# Tuning a minibinder against a Verrucomicrobiales repressor

The target is a transcriptional repressor from Verrucomicrobiales, or possibly one domain of it.

Target sequence: MDKEIQDRLDWAIQTCSDRGLRRTKAMRELLKEMITFQRPYTLAELCESEGLRDQCDRATVFRLLGRLVDKGVIRKLGFQERAAYYIFSYPGEHNDYLVCTDCGKIETLSLKCPVETLEKEVMASSGFSGIYHELEFFGQCPACL

Starting minibinder, 63 residues: GIGVEAYPDGSRRDRFIVDAFDADTGRIFMRLHIFLASEPSEEDHRSLMEEWATKLLPWLEAQ

Here is the predicted structure of the unmutated complex.
């Protein structure tokens, strides 16, 4: 396993323990999947992942996701009544997202953050520090065109 | 044209939302979730929302 992935996994597990969650095999496997691929996941996708299929039922995974969101280790994203997506949240990092308005699919944007300069300008003019963002773009995915 | 609107994210004072939308159709094409490291005063929260909206619109028009 990549050293960076292992370091992030170690941080996530320790953070969960520090915030009152018990270490379980299911928690480790879920976090390992999300950190390794660093993309948004639905509940269904996590349940079918190699480390969790045949290991946990859907209800167990759903409750675990809820606790991880509550403790700030992962983010929950959604569009209207579509299936929710979950993504690993690492300190000092943010993701920008593409959201399909037709099917609700959510993907990470791998490009340089377009509003980073604007964020710096707001901090400079307001005198407020500790501002950060997540950005969503809405449109149609290729499958829905 | 382009419309921009900043508004609270529910009752949370440590964050807010800034939407950009097509002013003719009302369709949103971009949403910023802004997070603040510490909870600001009510006045600072409002001021930051106004500043983001004021700066975002000309930035989008220049793109």
């Amino acid at each position: 396993m990549d050293k960076e992935i292992q370091d992030r996994l170690d941080w996530a597990i320790q953070t969960c323990s520090d915030r009152g969650l018990r270490r379980t095999k299911a928690m480790r496997e879920l976090l390992k999947e999300m950190i390794t691929f660093q993309r948004p996941y639905t509940l269904a996708e996590l349940c079918e992942s190699e480390g969790l299929r045949d290991q946990c039922d859907r209800a167990t995974v759903f409750r675990l996701l809820g606790r991880l969101v509550d403790k700030g280790v992962i983010r929950k994203l959604g569009f209207q009544e579509r299936a929710a997506y979950y993504i690993f949240s690492y300190p000092g990092e943010h993701n920008d997202y593409l959201v399909c308005t037709d099917c609700g699919k959510i993907e990470t944007l791998s490009l340089k953050c377009p509003v980073e300069t604007l964020e710096k300008e707001v901090m400079a003019s307001s005198g407020f520090s500790g501002i950060y963002h997540e950005l969503e773009f809405f449109g149609q995915c290729p499958a829905c065109l | 044209g382009i419309g921009v609107e900043a508004y609270p994210d529910g009752s949370r004072r440590d964050r807010f939302i800034v939407d950009a939308f097509d002013a003719d159709t009302g369709r949103i094409f971009m949403r910023l979730h802004i997070f603040l490291a510490s909870e600001p005063s009510e006045e600072d929260h409002r001021s930051l929302m106004e500043e983001w909206a004021t700066k975002l619109l000309p930035w989008l028009e220049a793109q």

The site centres on the target's strand from I131 to F138 and a neighbouring helix bearing L118 and V122. The binder's third strand pairs with that strand through backbone hydrogen bonds, while its helix lies against the target's helix.

Nothing here is measured in a laboratory: structures are predicted, and each effect is judged from the computed interface. Every mutation is in the binder, and each design is compared with the working design, the best one so far.

## The paired strand and the helix beside it

What follows from F to W at position 35, in the strand, with E to M at position 51, in the helix? Predicted affinity rises, and this becomes the working design. W35 keeps the backbone bond to target Y132 and touches G72 in place of E134. M51 trades a hydrogen bond to target S125 for packing against S125 and S126. Elsewhere, binder R12 gains a salt bridge to target D70, and binder R15 bonds to the backbone of target V69 and D70. Either mutation could be responsible.

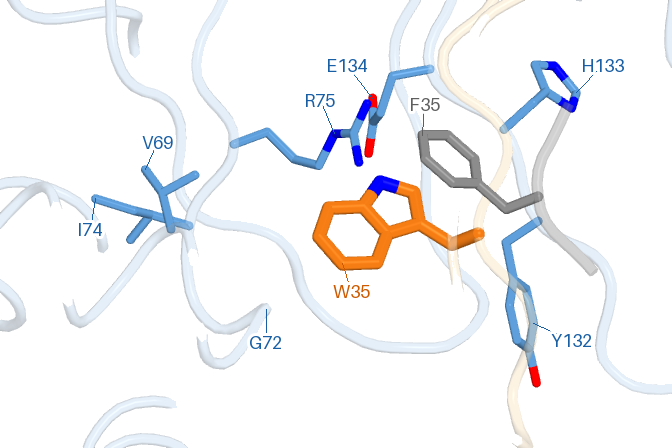
F to W at position 35, old side chain gray and new orange, with target residues including G72, R75 and Y132 in blue. In every panel, a dashed line is a polar contact in that particular model; the text goes by what most predictions agree on, which may be fewer bonds.

How does the strand take L to Y at position 32 and L to F at position 36? The design comes out far behind in the prediction. Y32 adds a hydrogen bond to target E119 and F36 reaches target F128, but binder R12 and R15 lose their new bonds. The bulkier rings may shift the whole binder.

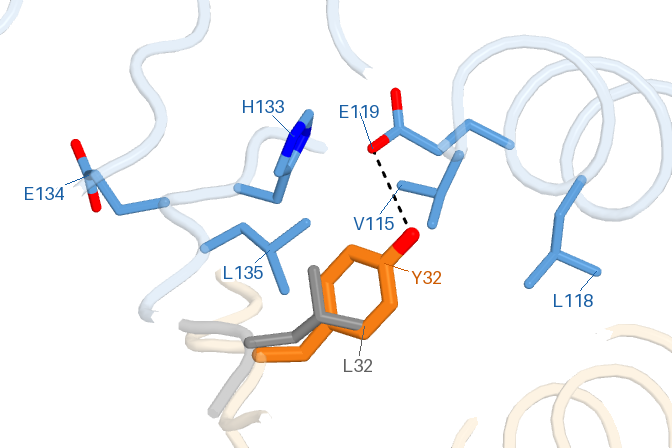
L to Y at position 32, near target V115, E119, H133 and L135.

What about R to P at position 31, again with L to Y at position 32? Predicted affinity falls steeply, and the binder cannot be placed reliably. R31 normally pairs its backbone with target E136. Proline lacks the amide hydrogen used in such pairing and probably disrupts the strand, though the tyrosine may contribute.

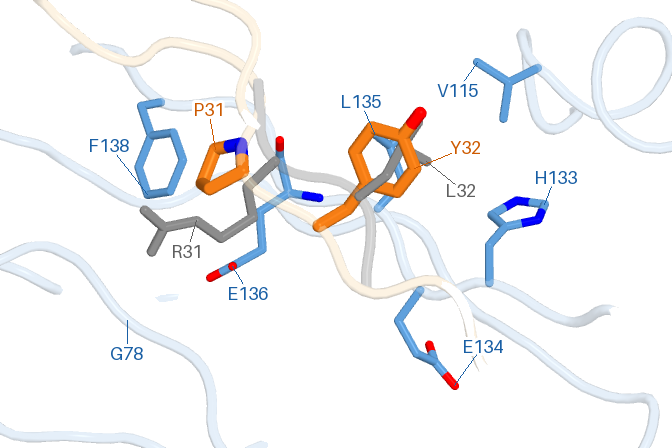
R to P at position 31 and L to Y at position 32, laid onto the earlier pose near target L135, E136 and F138.

What comes of D to E at position 9, in a loop, with W to F at position 35? This is a poorer predicted binder. E9 loses a faint contact with target R75, F35 no longer lies against target G72 and R75, and the bonds from binder R12 and R15 disappear. That suggests tryptophan matters, without isolating it.

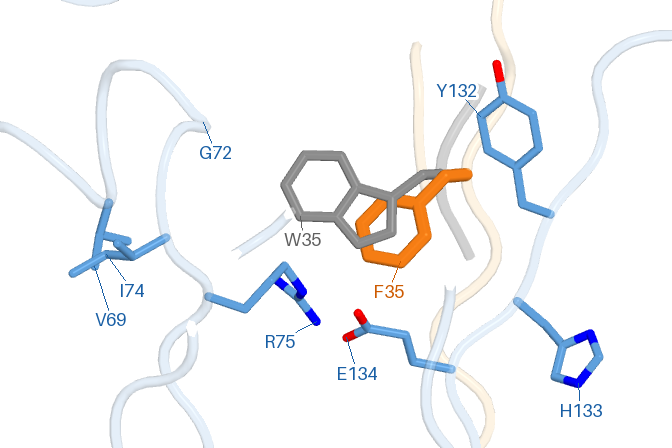
W to F at position 35, near target G72, R75, Y132 and E134.

How do R to V at position 31 and M to F at position 51 fare? They are expected to hurt badly. V31 keeps the contacts with target E136 and F138, while F51 loses target S126, and binder R12 and R15 again let go. The small local changes do not readily explain so large a drop.

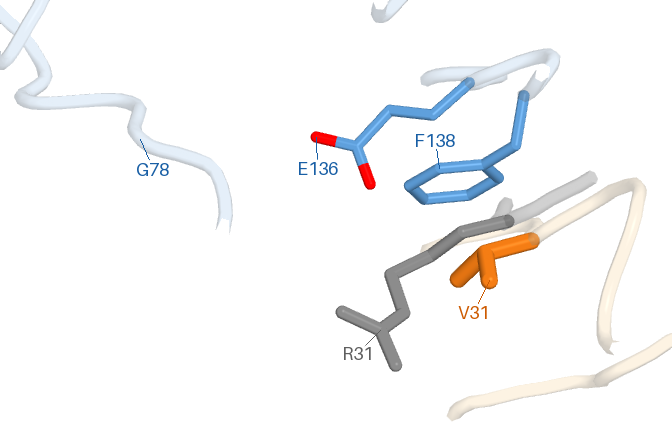
R to V at position 31, near target G78, E136 and F138.

What happens with W to T at position 35 and W to D at position 52? The pair is predicted to be very harmful. T35 hydrogen-bonds to target R75 but covers less surface. In the helix, W52 rests against target L118, E119 and V122, whereas D52 finds no lasting contact. A short acid seems ill suited to a greasy patch beside a glutamate.

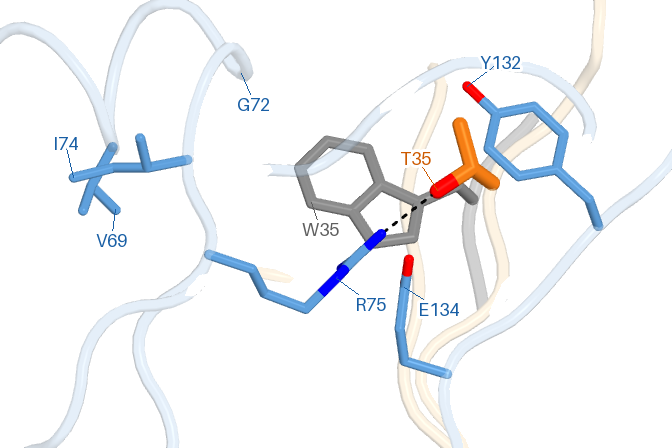
W to T at position 35, near target G72, R75 and Y132.

Where do L to F at position 32 and A to L at position 37, just past the strand, leave the design? It finishes far behind in the prediction. F32 gains target V115 but loses H133, and L37 adds target Y132. Binder R12 and R15 lose their bonds to target D70, so extra bulk may again disturb the fit.

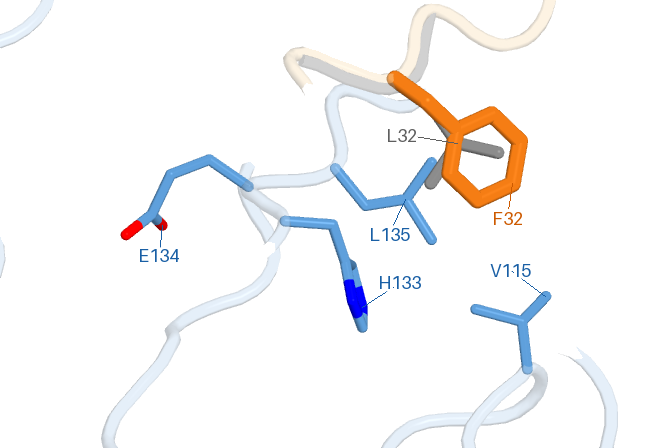
L to F at position 32, near target V115, H133 and L135.

## The helix and the loop leading into it

What is the effect of P to V at position 40, H to F at position 45 and E to D at position 50? Together they are expected to help, and all enter the working design. In the loop, V40 touches target F128 as proline did; neither helix position has a lasting target contact before or after. Binder R12 moves from target D70 toward R19 and K71. The contacts leave the gain unexplained.

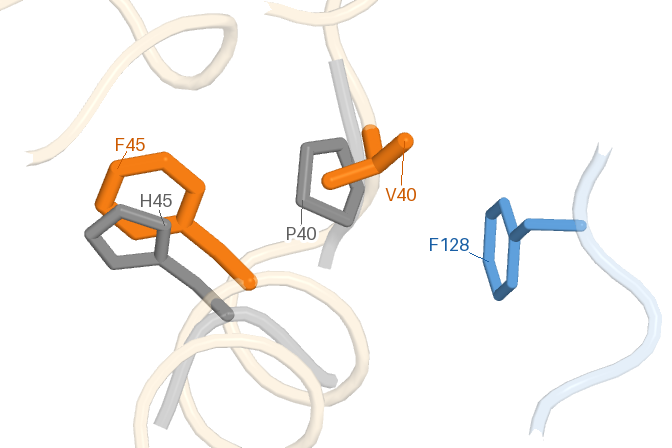
P to V at position 40 and H to F at position 45, with target F128.

And M to Q at position 49 with P to A at position 58, both in the helix? The result is a better predicted binder, and both are carried forward. Neither position, old or new, holds onto the target, so the benefit is presumably indirect. Alanine suits a helix better than proline, and glutamine suits contact with water.

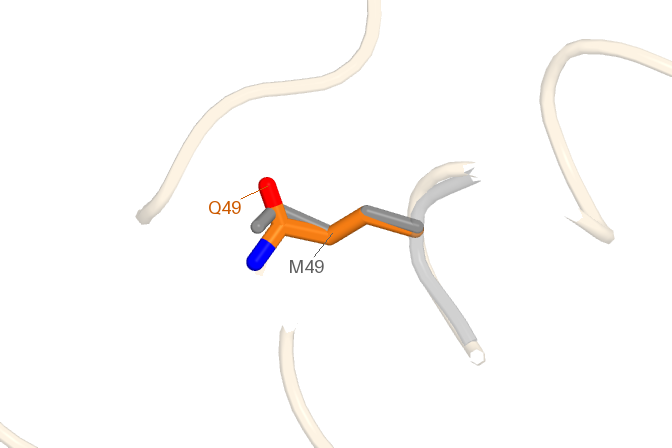
M to Q at position 49, with no target residue close enough to draw.

## Side chains along and around the strand

What do R to E at position 12, in a loop, and R to H at position 31 do? Predicted affinity falls sharply. E12 replaces a like-charge approach to target R19 with a salt bridge to K71, and H31 keeps the strand pairing. However, binder R15 loses its bond to target V69 and nears target R19, perhaps offsetting the attractive new charge pair.

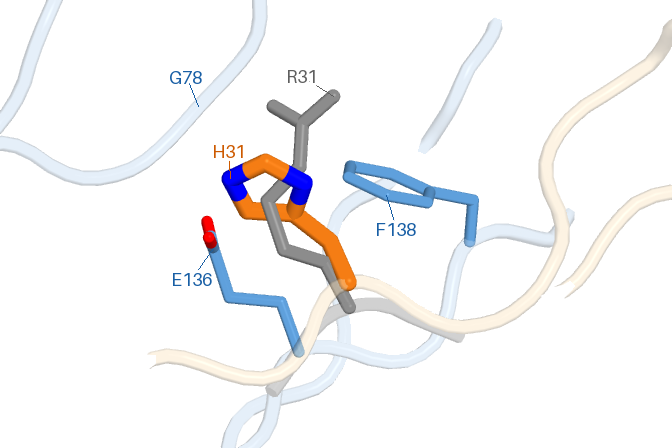
R to H at position 31, near target G78, E136 and F138.

How does L to K at position 36 combine with L to F at position 48, in the helix? The combination is predicted to be strongly harmful. F48 sits more firmly against target V122, S126 and I131, but K36 only grazes the target's I131, where leucine fitted closely. Binder D14 also loses a salt bridge to target R19. Lysine may be a poor partner for that nonpolar spot.

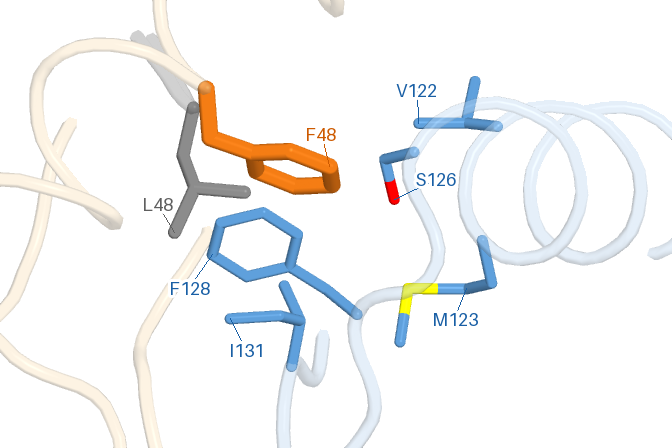
L to F at position 48, near target V122, S126, F128 and I131.

What if the strand carries F to H at position 29 and M to T at position 30? The design comes out behind in the prediction. H29 preserves the backbone bond to target F138, but T30 only skims target L135 and F137, which methionine covered. Lost hydrophobic reach is a plausible cause.

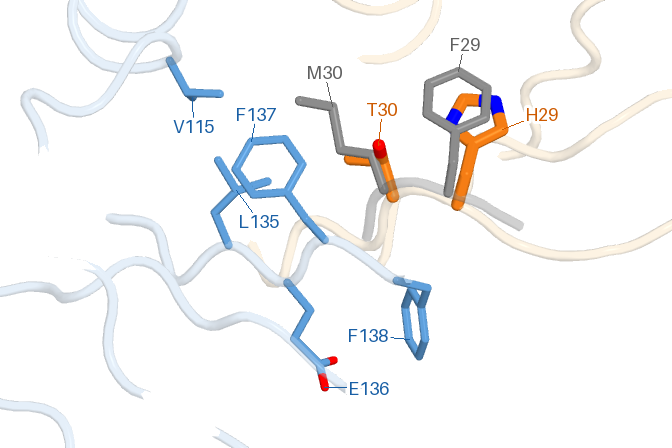
M to T at position 30 and F to H at position 29, near target L135, F137 and F138.

What results from L to A at position 36 and L to K at position 48? This is a much poorer predicted binder. K48 lies against target S126 and F128, but A36 scarcely reaches target I131, and binder R12 leaves target R19 and K71. Alanine is probably too small to stand in for leucine.

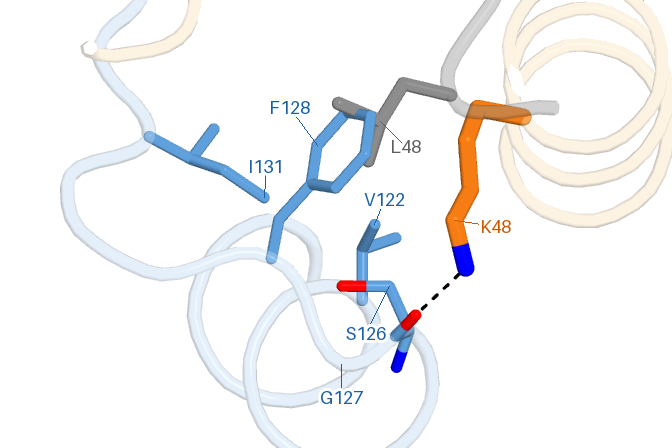
L to K at position 48, near target V122, S126 and F128.

## The charged patch and the nonpolar face

How do D to M at position 14 and R to N at position 15, where a loop enters the second strand, turn out? They are expected to hurt greatly. Neither new residue stays in contact, so D14's salt bridge to target R19 and R15's bonds to the backbone of target V69 and D70 vanish. Methionine lacks the charge, and asparagine probably lacks the reach.

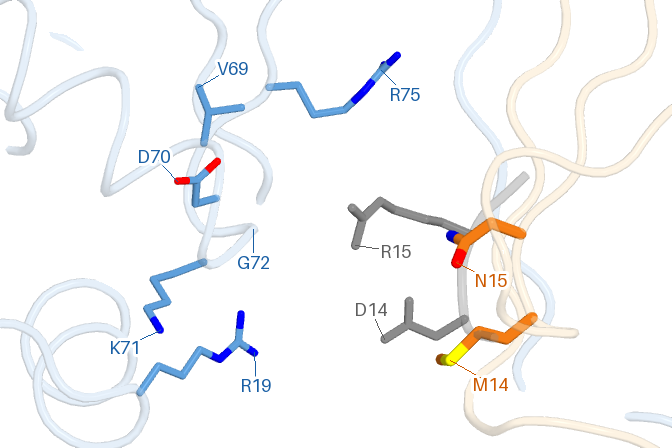
R to N at position 15 and D to M at position 14, near target R19, V69 and D70.

What about F to V at position 29 and L to V at position 36? Predicted affinity falls a long way. V29 retains the backbone bond to target F138, while V36 loses target I131 and merely brushes G130. Valine generally suits strands, but may be too short at position 36.

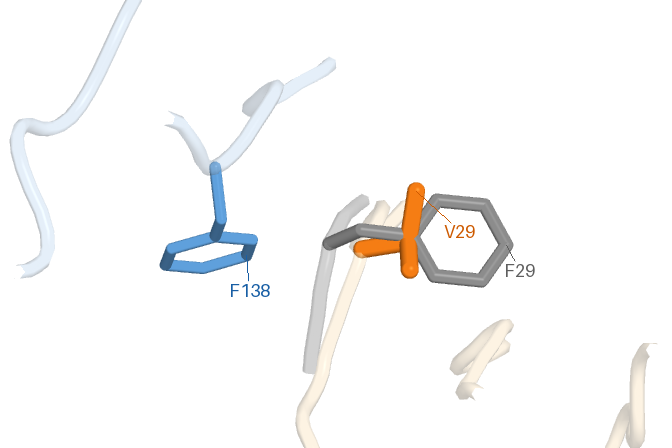
F to V at position 29, beside target F138.

What happens when R to E at position 12 accompanies I to A at position 34, in the strand? The design lands far behind in the prediction. E12 again pairs with target K71, but binder D14 loses target R19, and A34 gives up a light touch on target I131. Both designs with E12 fare badly, though neither isolates it.

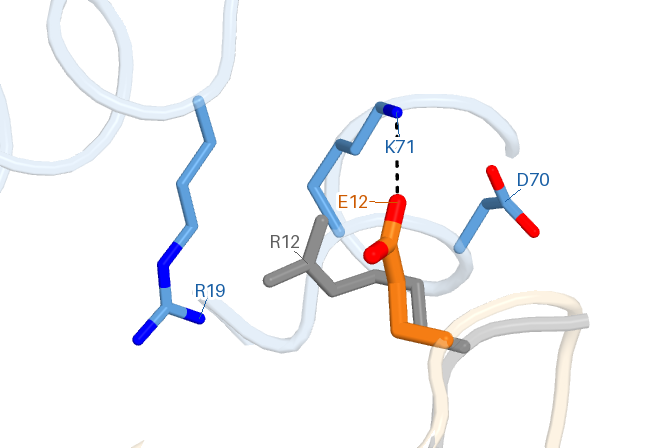
R to E at position 12, near target R19, D70 and K71.

How about I to K at position 34 with L to I at position 56, in the helix? These are predicted to be very harmful. K34 forms a salt bridge with target E119 and I56 settles against target L118, while binder R15 and M51 lose contact with target G72 and S125 respectively. The contacts give no clear explanation, though partly burying a lysine could be costly.

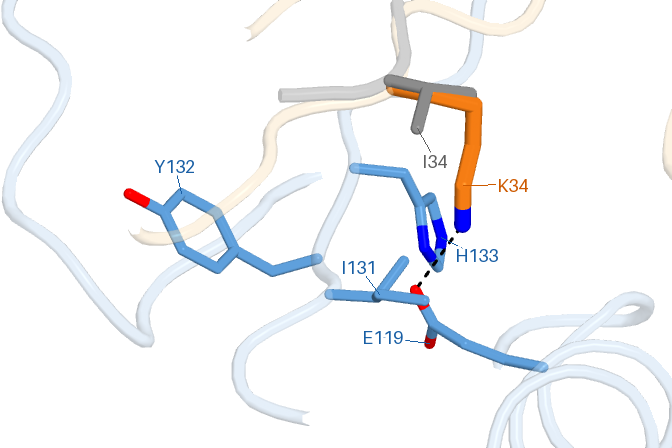
I to K at position 34, near target E119, I131 and H133.

What follows from D to Y at position 14 and R to V at position 15? The result is a far poorer predicted binder. Neither replacement engages the target, so the salt bridge to its R19 and the bonds to its V69 and D70 are lost again. This patch seems to call for charged partners.

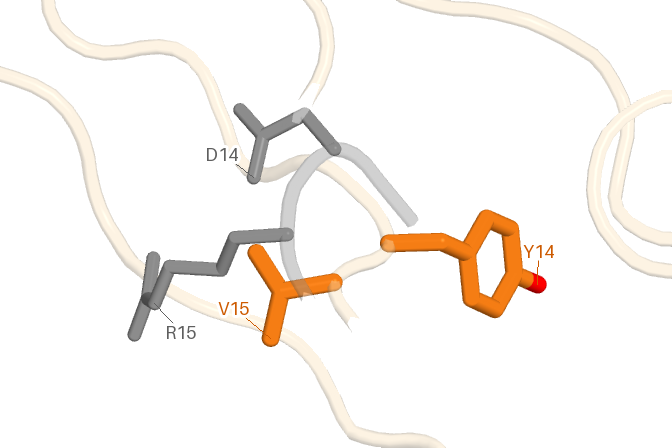
R to V at position 15 and D to Y at position 14, with the old binder laid onto the new pose and no target residue close enough to draw.

Where do W to R at position 35 and W to F at position 52 lead? Predicted affinity falls heavily. In the working design, W35 nestles among target W11, R75, S89, Y90, P91 and Y132. R35 hydrogen-bonds to target S89, but abandons much of that pocket and brings positive charge beside target R75. F52 keeps target L118 and V122, exchanging E119 for I131. Arginine looks the likelier cause.

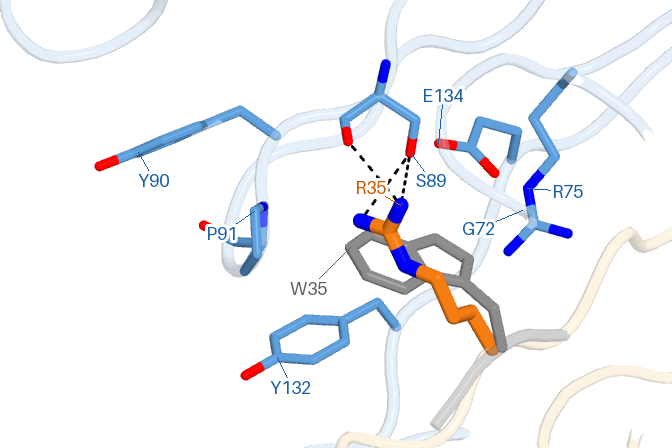
W to R at position 35, near target R75, S89, Y90, P91 and Y132.

## The whole interface

The best design is a far better predicted binder than the start. It carries F to W at position 35, P to V at position 40, H to F at position 45, M to Q at position 49, E to D at position 50, E to M at position 51 and P to A at position 58.

Final sequence: GIGVEAYPDGSRRDRFIVDAFDADTGRIFMRLHIWLASEVSEEDFRSLQDMWATKLLAWLEAQ

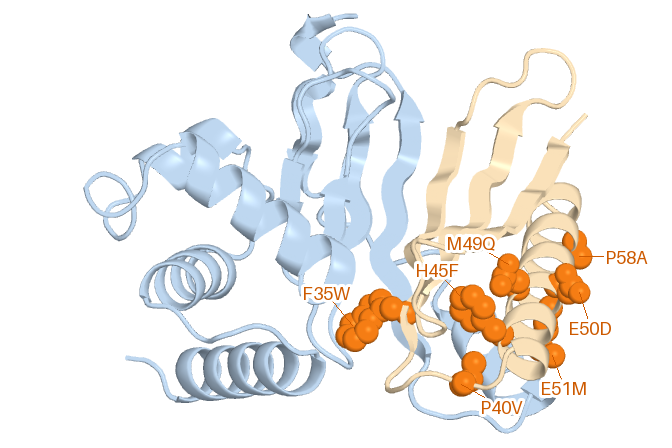
The final complex, target pale blue and binder pale orange, with side chains that differ from the start as orange spheres.

The predictions favor a binder strand whose positions 29, 31, 33 and 35 pair with the backbone of target F138, E136, E134 and Y132. Along it, they favor a broad aromatic at 35 and medium-sized nonpolar side chains at 30, 32 and 36: methionine, leucine and leucine. On the binder's helix, M51, W52 and W59 cover the target surface around L118 and V122, and a helix without proline at 58 may help indirectly. At the charged patch, the predictions favor keeping binder R12, an acid at 14 facing target R19, and arginine at 15 reaching the target's backbone.

They disfavor proline in the paired strand, aromatic rings at 32, lysine at 34, replacing leucine at 36, and small or charged residues at 35 or 52. Because the mutations come in groups, each single-position preference is an inference. Across the designs, a new salt bridge or hydrogen bond often fails to raise predicted affinity when established contacts are lost alongside it.